Client: The target is an ArsR family transcriptional regulator from Piscirickettsiaceae.

Target sequence: MSLDALAQTFKALSEPLRLRIVHLLMQRNSLCVCDLMSILDQGQSTISRHLNYLKQAGLVHHWREGTWMHYALVPEALVPLQAGALQQCLQQLPELAADQEALAAYESTPRQCGRTASA

Starting antibody Fv: VH: QVQLVQSGAEVKKPGASVKVSCKAFGYEFTHGNIHWVRQAPGQGLEWVGWINPFNGETNYAQKFQGRVTMTRDTSISTAYMELSRLRSDDTAVYYCARQFGVFGALDIWGQGTMVTVSS VL: DIQMTQSPSSVSASVGDRVTIACRASESINTFLNWYQQRPGKAPQLLIYAANNLQSGVPSRFSGSGSGTDFTLTINSLQPEDFATYYCQQGLSRSLTFGGGTKLEIK

Predicted starting complex, target first:
């Protein structure tokens, strides 16, 4: 990894909303834009802009399934960050603890993201 | 409450196949990979593979490649593992488990399904 | 595949003791190391994820440490219900691997 790539990673994580997105993605294999909009109570353009920033930094990858883009963290990109320590720090913050509660509540409701079923 | 419930115990003869089911409750089934892990009597845990319930992608341990098939039915939130050409050393408890997030941790486990292969 | 080696394979200890269990990966796994407890006749339960993050509902007497290749699970003030087998597991690779297990017997 180059110095410039590492610097870009830290820049991508310097925004509170992007830290909240990364924290949620640390807890699931993937989430779609619709999931994140609901959990974080943010508009689609805002969520998509921040996800694109994370993607350009190499922290997430994405794919389209039906109407929505799906995002997942790239595990190898977390190696420079000592990701377990980051997770421990984030989960102690009240705002991110609330995000974890919102994720659980979101998942206990009927399917909401308009996903196209695939075989 | 979040849980995984597996089908009941099976007794099979060598050369037969077995198909174990794993039904998810209390969370969005497509948000996390389902892993299968087995444990022979008195032995440790052995990873068999995973399935991505959203798109059906699979990854199998080399040892099981060619004998195992993992599938799912998202309409009933159920994952399946089928193991063919059974041998006596396939006798084990087979667990399904949900992957929690990016660290590859398995946070929710089914109760296990005993598969006995005897001649 | 990334091999995971646990030591010791078994340990006997008394209620109230401090117990440590070691896990070593054959190559660096950063902090992608998870610990499980399996009581006799039960499914494994996640104790610690990502080296040192305590799973919800797990007593604070459990803790984990390490990064890279060397990891430790510590149980402070051992309780009778801690009689179980403990497994480490690496989660960095697309293919997971478990350690051989450490059986903890309470004297």
């Amino acid at each position: 990894m180059s110095l410039d790539a590492l610097a870009q990673t830290f820049k991508a994580l310097s925004e509170p909303l992007r830290l909240r997105i990364v924290h949620l993605l640390m807890q699931r294999n993937s989430l779609c834009v619709c999931d994140l909009m609901s959990i974080l109570d943010q508009g689609q353009s805002t969520i998509s802009r921040h996800l694109n920033y994370l993607k350009q930094a190499g922290l997430v990858h994405h794919w389209r399934e039906g109407t929505w883009m799906h995002y997942a963290l790239v595990p190898e990109a977390l190696v420079p960050l000592q990701a377990g320590a980051l997770q421990q720090c984030l989960q102690q913050l009240p705002e991110l603890a609330a995000d974890q509660e919102a994720l659980a509540a979101y998942e206990s409701t009927p399917r909401q993201c308009g996903r196209t079923a695939s075989a | 409450q979040v849980q995984l419930v597996q089908s009941g115990a099976e007794v099979k003869k060598p050369g037969a196949s077995v198909k174990v089911s794993c039904k998810a409750f209390g969370y969005e089934f497509t948000h996390g990979n389902i892993h299968w892990v087995r444990q022979a009597p008195g032995q440790g845990l052995e990873w068999v593979g995973w399935i991505n319930p959203f798109n059906g992608e699979t990854n199998y341990a080399q040892k099981f490649q060619g004998r195992v098939t993992m599938t799912r039915d998202t309409s009933i939130s159920t994952a399946y593992m089928e193991l063919s050409r059974l041998r006596s050393d396939d006798t084990a408890v087979y667990y399904c488990a949900r992957q929690f997030g990016v660290f590859g941790a398995l946070d929710i486990w089914g109760q296990g399904t005993m598969v006995t292969v005897s001649s | 595949d990334i091999q995971m080696t646990q030591s010791p394979s078994s340990v006997s200890a008394s209620v109230g003791d401090r117990v440590t269990i070691a896990c070593r990966a054959s190559e660096s796994i950063n902090t992608f190391l998870n610990w499980y407890q399996q009581r006799p006749g039960k499914a494994p339960q996640l104790l610690i994820y990502a080296a040192n993050n305590l799973q919800s509902g797990v007593p604070s007497r459990f803790s984990g440490s390490g990064s890279g290749t060397d990891f430790t699970l510590t149980i402070n003030s051992l309780q009778p219900e801690d009689f179980a087998t403990y497994y480490c597991q690496q989660g960095l690779s697309r293919s997971l691997t478990f350690g051989g297990g450490t059986k903890l017997e309470i004297k």

Consultant: The structures and binding effects discussed here are all computed predictions, not measurements.

Client: Numbering sequentially along each chain, heavy E28 in CDR-H1 forms a salt bridge with target R111. What happens to binding with E28->T?

Consultant: It probably improves. Threonine rests against target Q112 and hydrogen-bonds to it, so a short polar group may fit here better than a long charged one. This variant becomes the parent, the design that further changes build on.

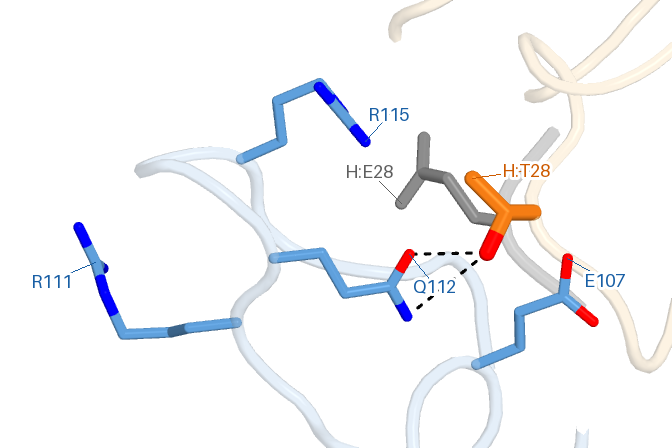
Heavy E28->T, with the old side chain gray, the new one orange, and target E107, R111, Q112 and R115 blue. Throughout, dashed lines are the polar contacts of just the one model drawn; a bond that most other predictions lack is treated as absent in the text.

Client: Light N53 in CDR-L2 hydrogen-bonds to target Q91 and the backbone of G84 and Q88. Tell me if N53->P compromises binding.

Consultant: Yes, predicted binding suffers. Proline only grazes those residues, and heavy F103 and light F32 lose some packing. Its inability to donate hydrogen bonds is a likely cause.

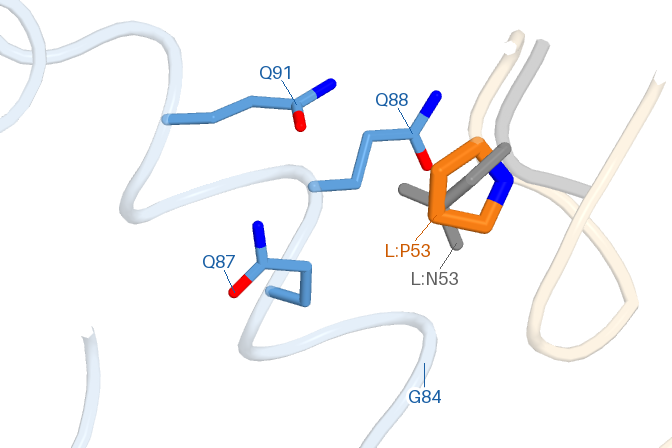
Light N53->P beside target G84, Q87, Q88 and Q91.

Client: Heavy T28 contacts target Q112, while heavy V102 in CDR-H3 nestles among target M26, L73, P75 and L78. Is T28->E together with V102->L favourable or unfavourable?

Consultant: Strongly unfavourable in the prediction, with no reliable bound arrangement. The starting design docks with E28, so suspicion falls on leucine, whose shape may not suit this hydrophobic pocket.

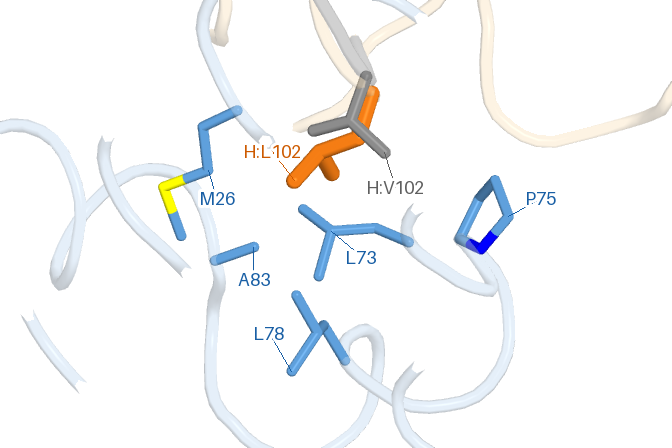
Heavy V102->L among target M26, L73, P75 and L78.

Client: Light Y49, a framework residue, hydrogen-bonds to target Q87 and Q91 and leans on Q87. Does Y49->F weaken or strengthen binding?

Consultant: Neither; predicted binding is steady. The ring still meets target Q87, suggesting that the lost hydroxyl's bonds add little. The parent keeps tyrosine.

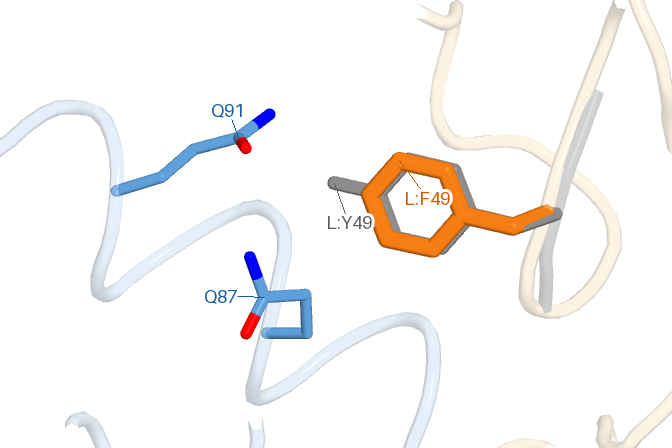
Light Y49->F beside target Q87 and Q91.

Client: Heavy H31 touches target R28 and L31 and hydrogen-bonds to E107, R115 and the N29 backbone. Heavy Q99 lies against target N29. What happens with H31->W plus Q99->E?

Consultant: Binding probably deteriorates sharply. Tryptophan lies against target Y106, E107, Q112 and R115 without histidine's hydrogen bonds, and glutamate hardly reaches N29. Losing that polar network may be the cost, though this trial cannot separate the changes.

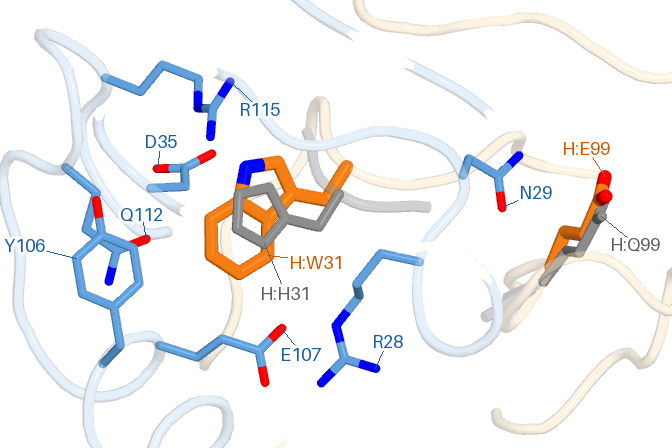
Heavy H31->W and Q99->E near target N29, Y106, E107, Q112 and R115.

Client: Light N30 in CDR-L1 touches target V79 and hydrogen-bonds to the backbone of V79 and A83. Does N30->Y compromise binding?

Consultant: Yes, severely, according to the prediction. The aromatic ring may be too bulky so near the target backbone, but there is no dependable pose to confirm that.

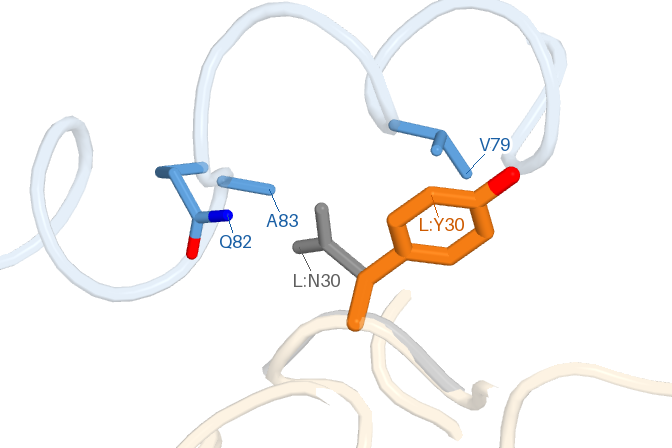
Light N30->Y, overlaid on the parent's pose, near target V79, Q82 and A83.

Client: Heavy G32 only brushes target N29. State whether G32->H is favourable or unfavourable.

Consultant: Unfavourable, as modelled. Histidine touches and hydrogen-bonds to target R28, but heavy F100 loses its packing there, and heavy G101 its bond to target N29. The added side chain seems to displace CDR-H3 contacts.

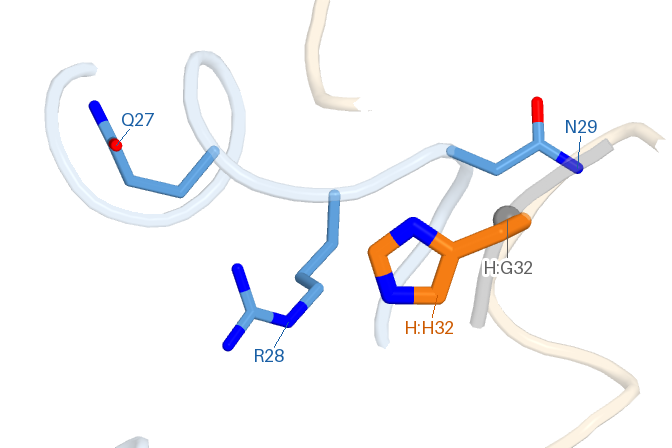
Heavy G32->H beside target Q27, R28 and N29.

Client: Heavy F103 lies across target M26, A83, G84 and Q87. Does F103->M weaken or strengthen binding?

Consultant: It weakens predicted binding greatly, leaving the antibody's placement uncertain. Flexible methionine is hydrophobic too, so this patch may need a broad, rigid ring.

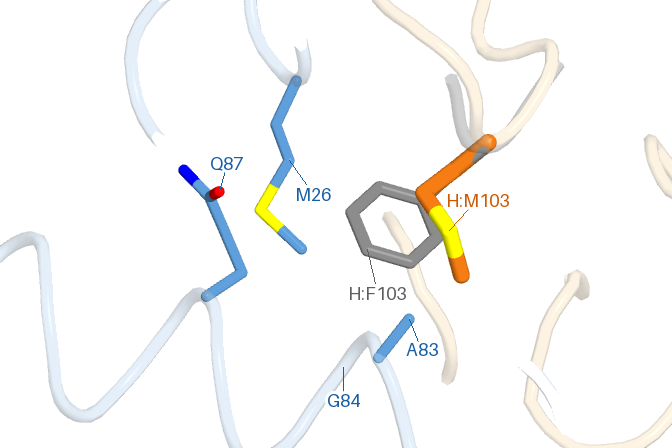
Heavy F103->M against target M26, A83, G84 and Q87.

Client: Back at heavy G32, with its faint contact to target N29, what happens with G32->A?

Consultant: Binding probably deteriorates. Alanine adds no real contact, the same CDR-H3 contacts disappear as with histidine, and heavy R98 sits near the like-charged target R28. Apparently even a methyl group disturbs these loops.

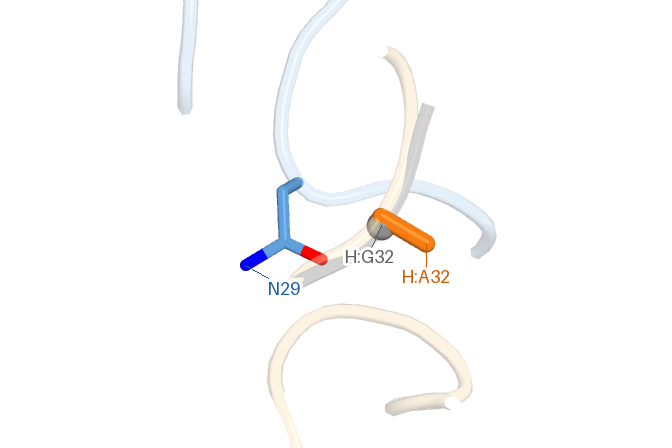
Heavy G32->A beside target N29.

Client: The backbone of heavy G101 hydrogen-bonds to target Q27 and N29. Tell me if G101->A compromises binding.

Consultant: Yes, it is expected to. Alanine touches target M26, Q27 and R28 but gives up both bonds. Glycine probably allows a backbone shape that alanine disfavours.

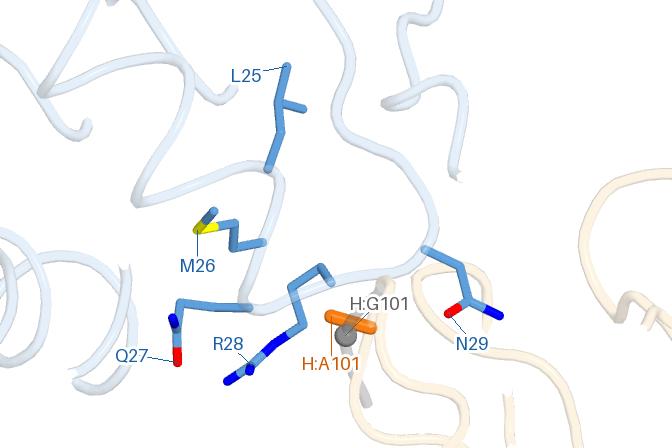
Heavy G101->A along target M26, Q27, R28 and N29.

Client: Heavy F54 in CDR-H2 presses against target W63, E65 and H70. Is F54->S favourable or unfavourable?

Consultant: Highly favourable for predicted binding. Serine hydrogen-bonds to target W63 and H70, heavy N55 settles against W63, and heavy Q99 bonds to target N29, although some light chain contacts go. This fairly polar strand surface seems to prefer a small hydroxyl-bearing residue. The variant becomes the parent.

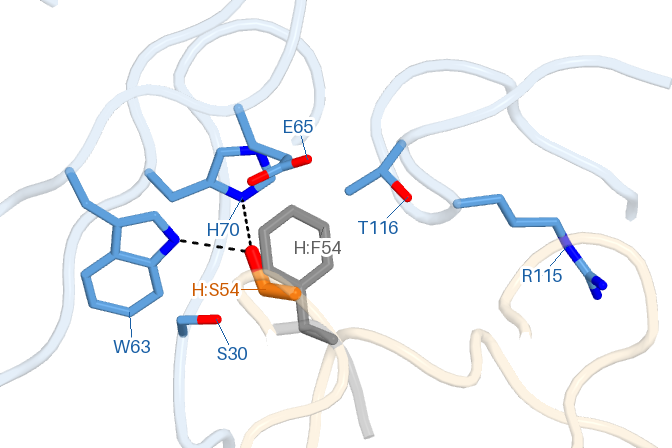
Heavy F54->S near target W63, E65 and H70.

Client: Heavy V102 fills the pocket of target M26, L73, P75 and L78, with a backbone bond to M26. Does V102->F weaken or strengthen binding?

Consultant: It weakens it in the prediction. Phenylalanine keeps those contacts and reaches target A83, but heavy F103 loses touch with M26. As the leucine trial also suggests, compact valine may fit better than anything larger.

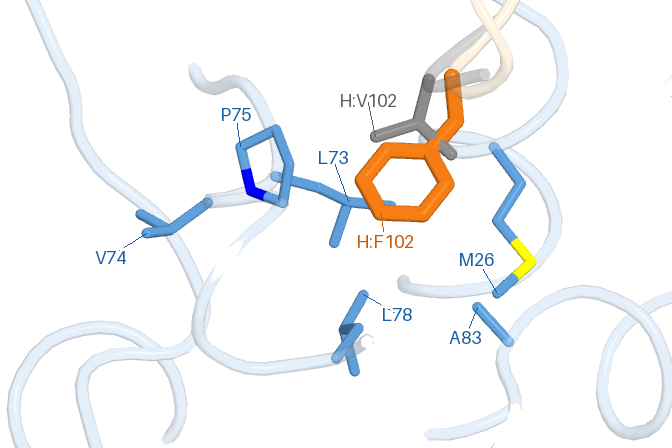
Heavy V102->F among target M26, L73, P75, L78 and A83.

Client: Heavy F100 rests on target R28. What happens to binding with F100->S?

Consultant: It probably stays level. Serine makes a backbone bond to target R28, while heavy G101 loses its bond to target Q27. Gains and losses may cancel, and the parent keeps phenylalanine.

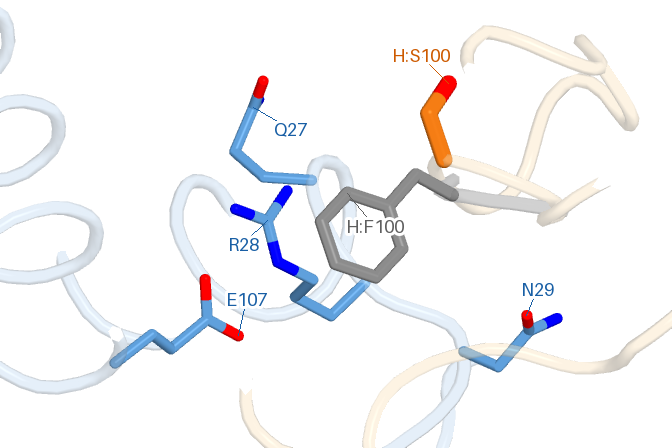
Heavy F100->S near target Q27, R28 and N29.

Client: Heavy H31 now hydrogen-bonds to target N29, D35 and E107, and light N30 touches target V79. Tell me if heavy H31->S with light N30->L compromises binding.

Consultant: Yes, the predicted loss is large, and no trustworthy complex emerges. Serine may fall short of the acidic residues, or leucine may fit poorly by target V79; either could be responsible.

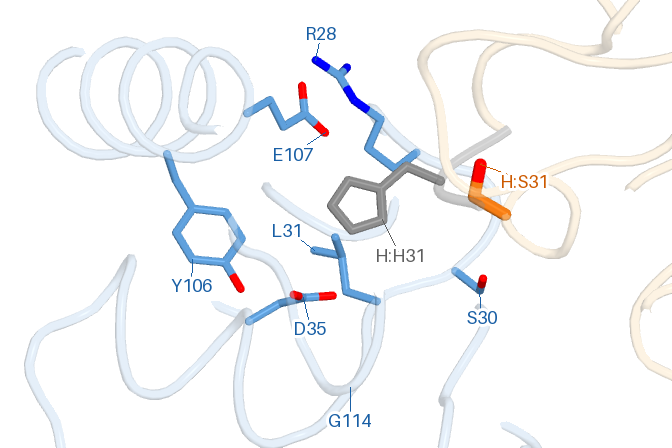
Heavy H31->S near target R28, L31, D35 and E107.

Client: Light N30 touches target V79, while light T31 skims target Q82 and G84. State whether N30->S with T31->D is favourable or unfavourable.

Consultant: Favourable, as computed. Serine stays against target V79, and aspartate hydrogen-bonds to the G84 backbone. That bond may help, but neither change is tested alone. Both enter the parent.

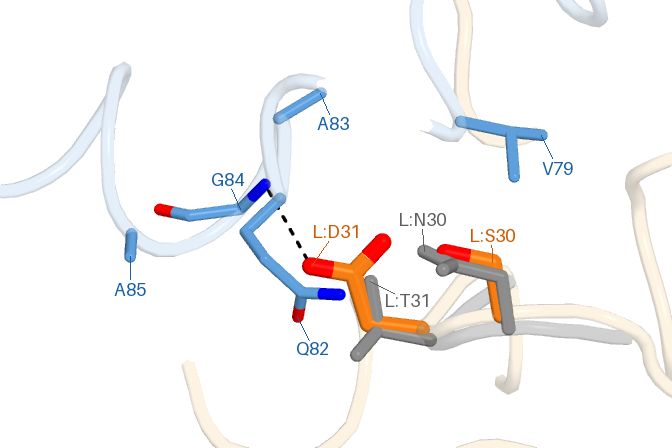
Light N30->S and T31->D beside target V79, Q82 and G84.

Client: Heavy F100 lies on target R28, and light S30 on target V79. Does heavy F100->Y with light S30->Y weaken or strengthen binding?

Consultant: It weakens modelled binding greatly. Both contacts persist, and heavy Y100 adds hydrogen bonds to target R28 and E107, but light L92 loses its packing on target P75 and V79. The earlier tyrosine trial makes light Y30 the likelier cause, without clearing heavy Y100.

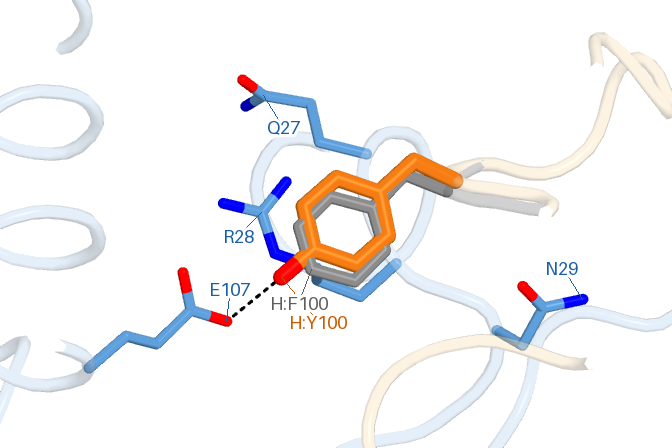
Heavy F100->Y near target R28 and E107.

Client: Which design ranks best overall?

Consultant: The one carrying heavy E28->T and F54->S with light N30->S and T31->D. It is predicted to bind far better than the start, with a confidently modelled interface.

Its sequence: VH: QVQLVQSGAEVKKPGASVKVSCKAFGYTFTHGNIHWVRQAPGQGLEWVGWINPSNGETNYAQKFQGRVTMTRDTSISTAYMELSRLRSDDTAVYYCARQFGVFGALDIWGQGTMVTVSS VL: DIQMTQSPSSVSASVGDRVTIACRASESISDFLNWYQQRPGKAPQLLIYAANNLQSGVPSRFSGSGSGTDFTLTINSLQPEDFATYYCQQGLSRSLTFGGGTKLEIK

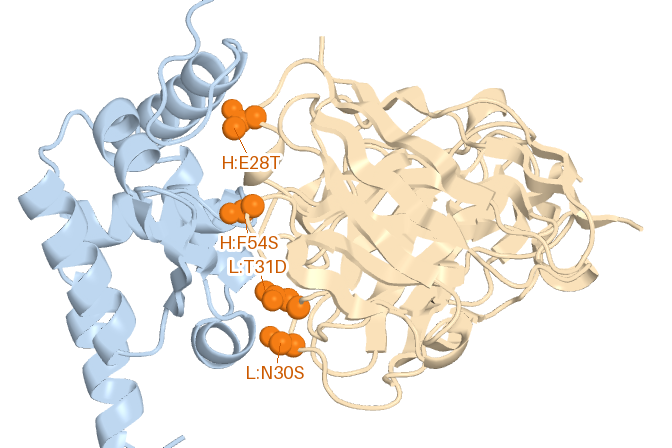
The final complex, with the target pale blue, the binder pale orange, and side chains differing from the start as orange spheres.

Client: What does this target want from a binder?

Consultant: The predictions favour a hydrophobic centre, with compact heavy V102 in the pocket of target M26, L73, P75 and L78, and aromatic heavy F103 alongside. By the target's R28 and N29 loop, they favour glycine at heavy 32 and 101. Heavy H31, which bonds to target D35 and E107, also looks worth keeping, though it is only replaced in paired changes.

Around that centre, they favour short polar side chains: threonine at heavy 28, serine at heavy 54 against target W63, the light S30 and D31 pair by target V79 and G84, and light N53 against target Q88. The light Y49 hydroxyl and heavy F100 ring each appear dispensable. The predictions argue against proline at light 53, methionine at heavy 103, and extra bulk at heavy 32, 54, 101 or 102 or light 30, even when it adds contacts.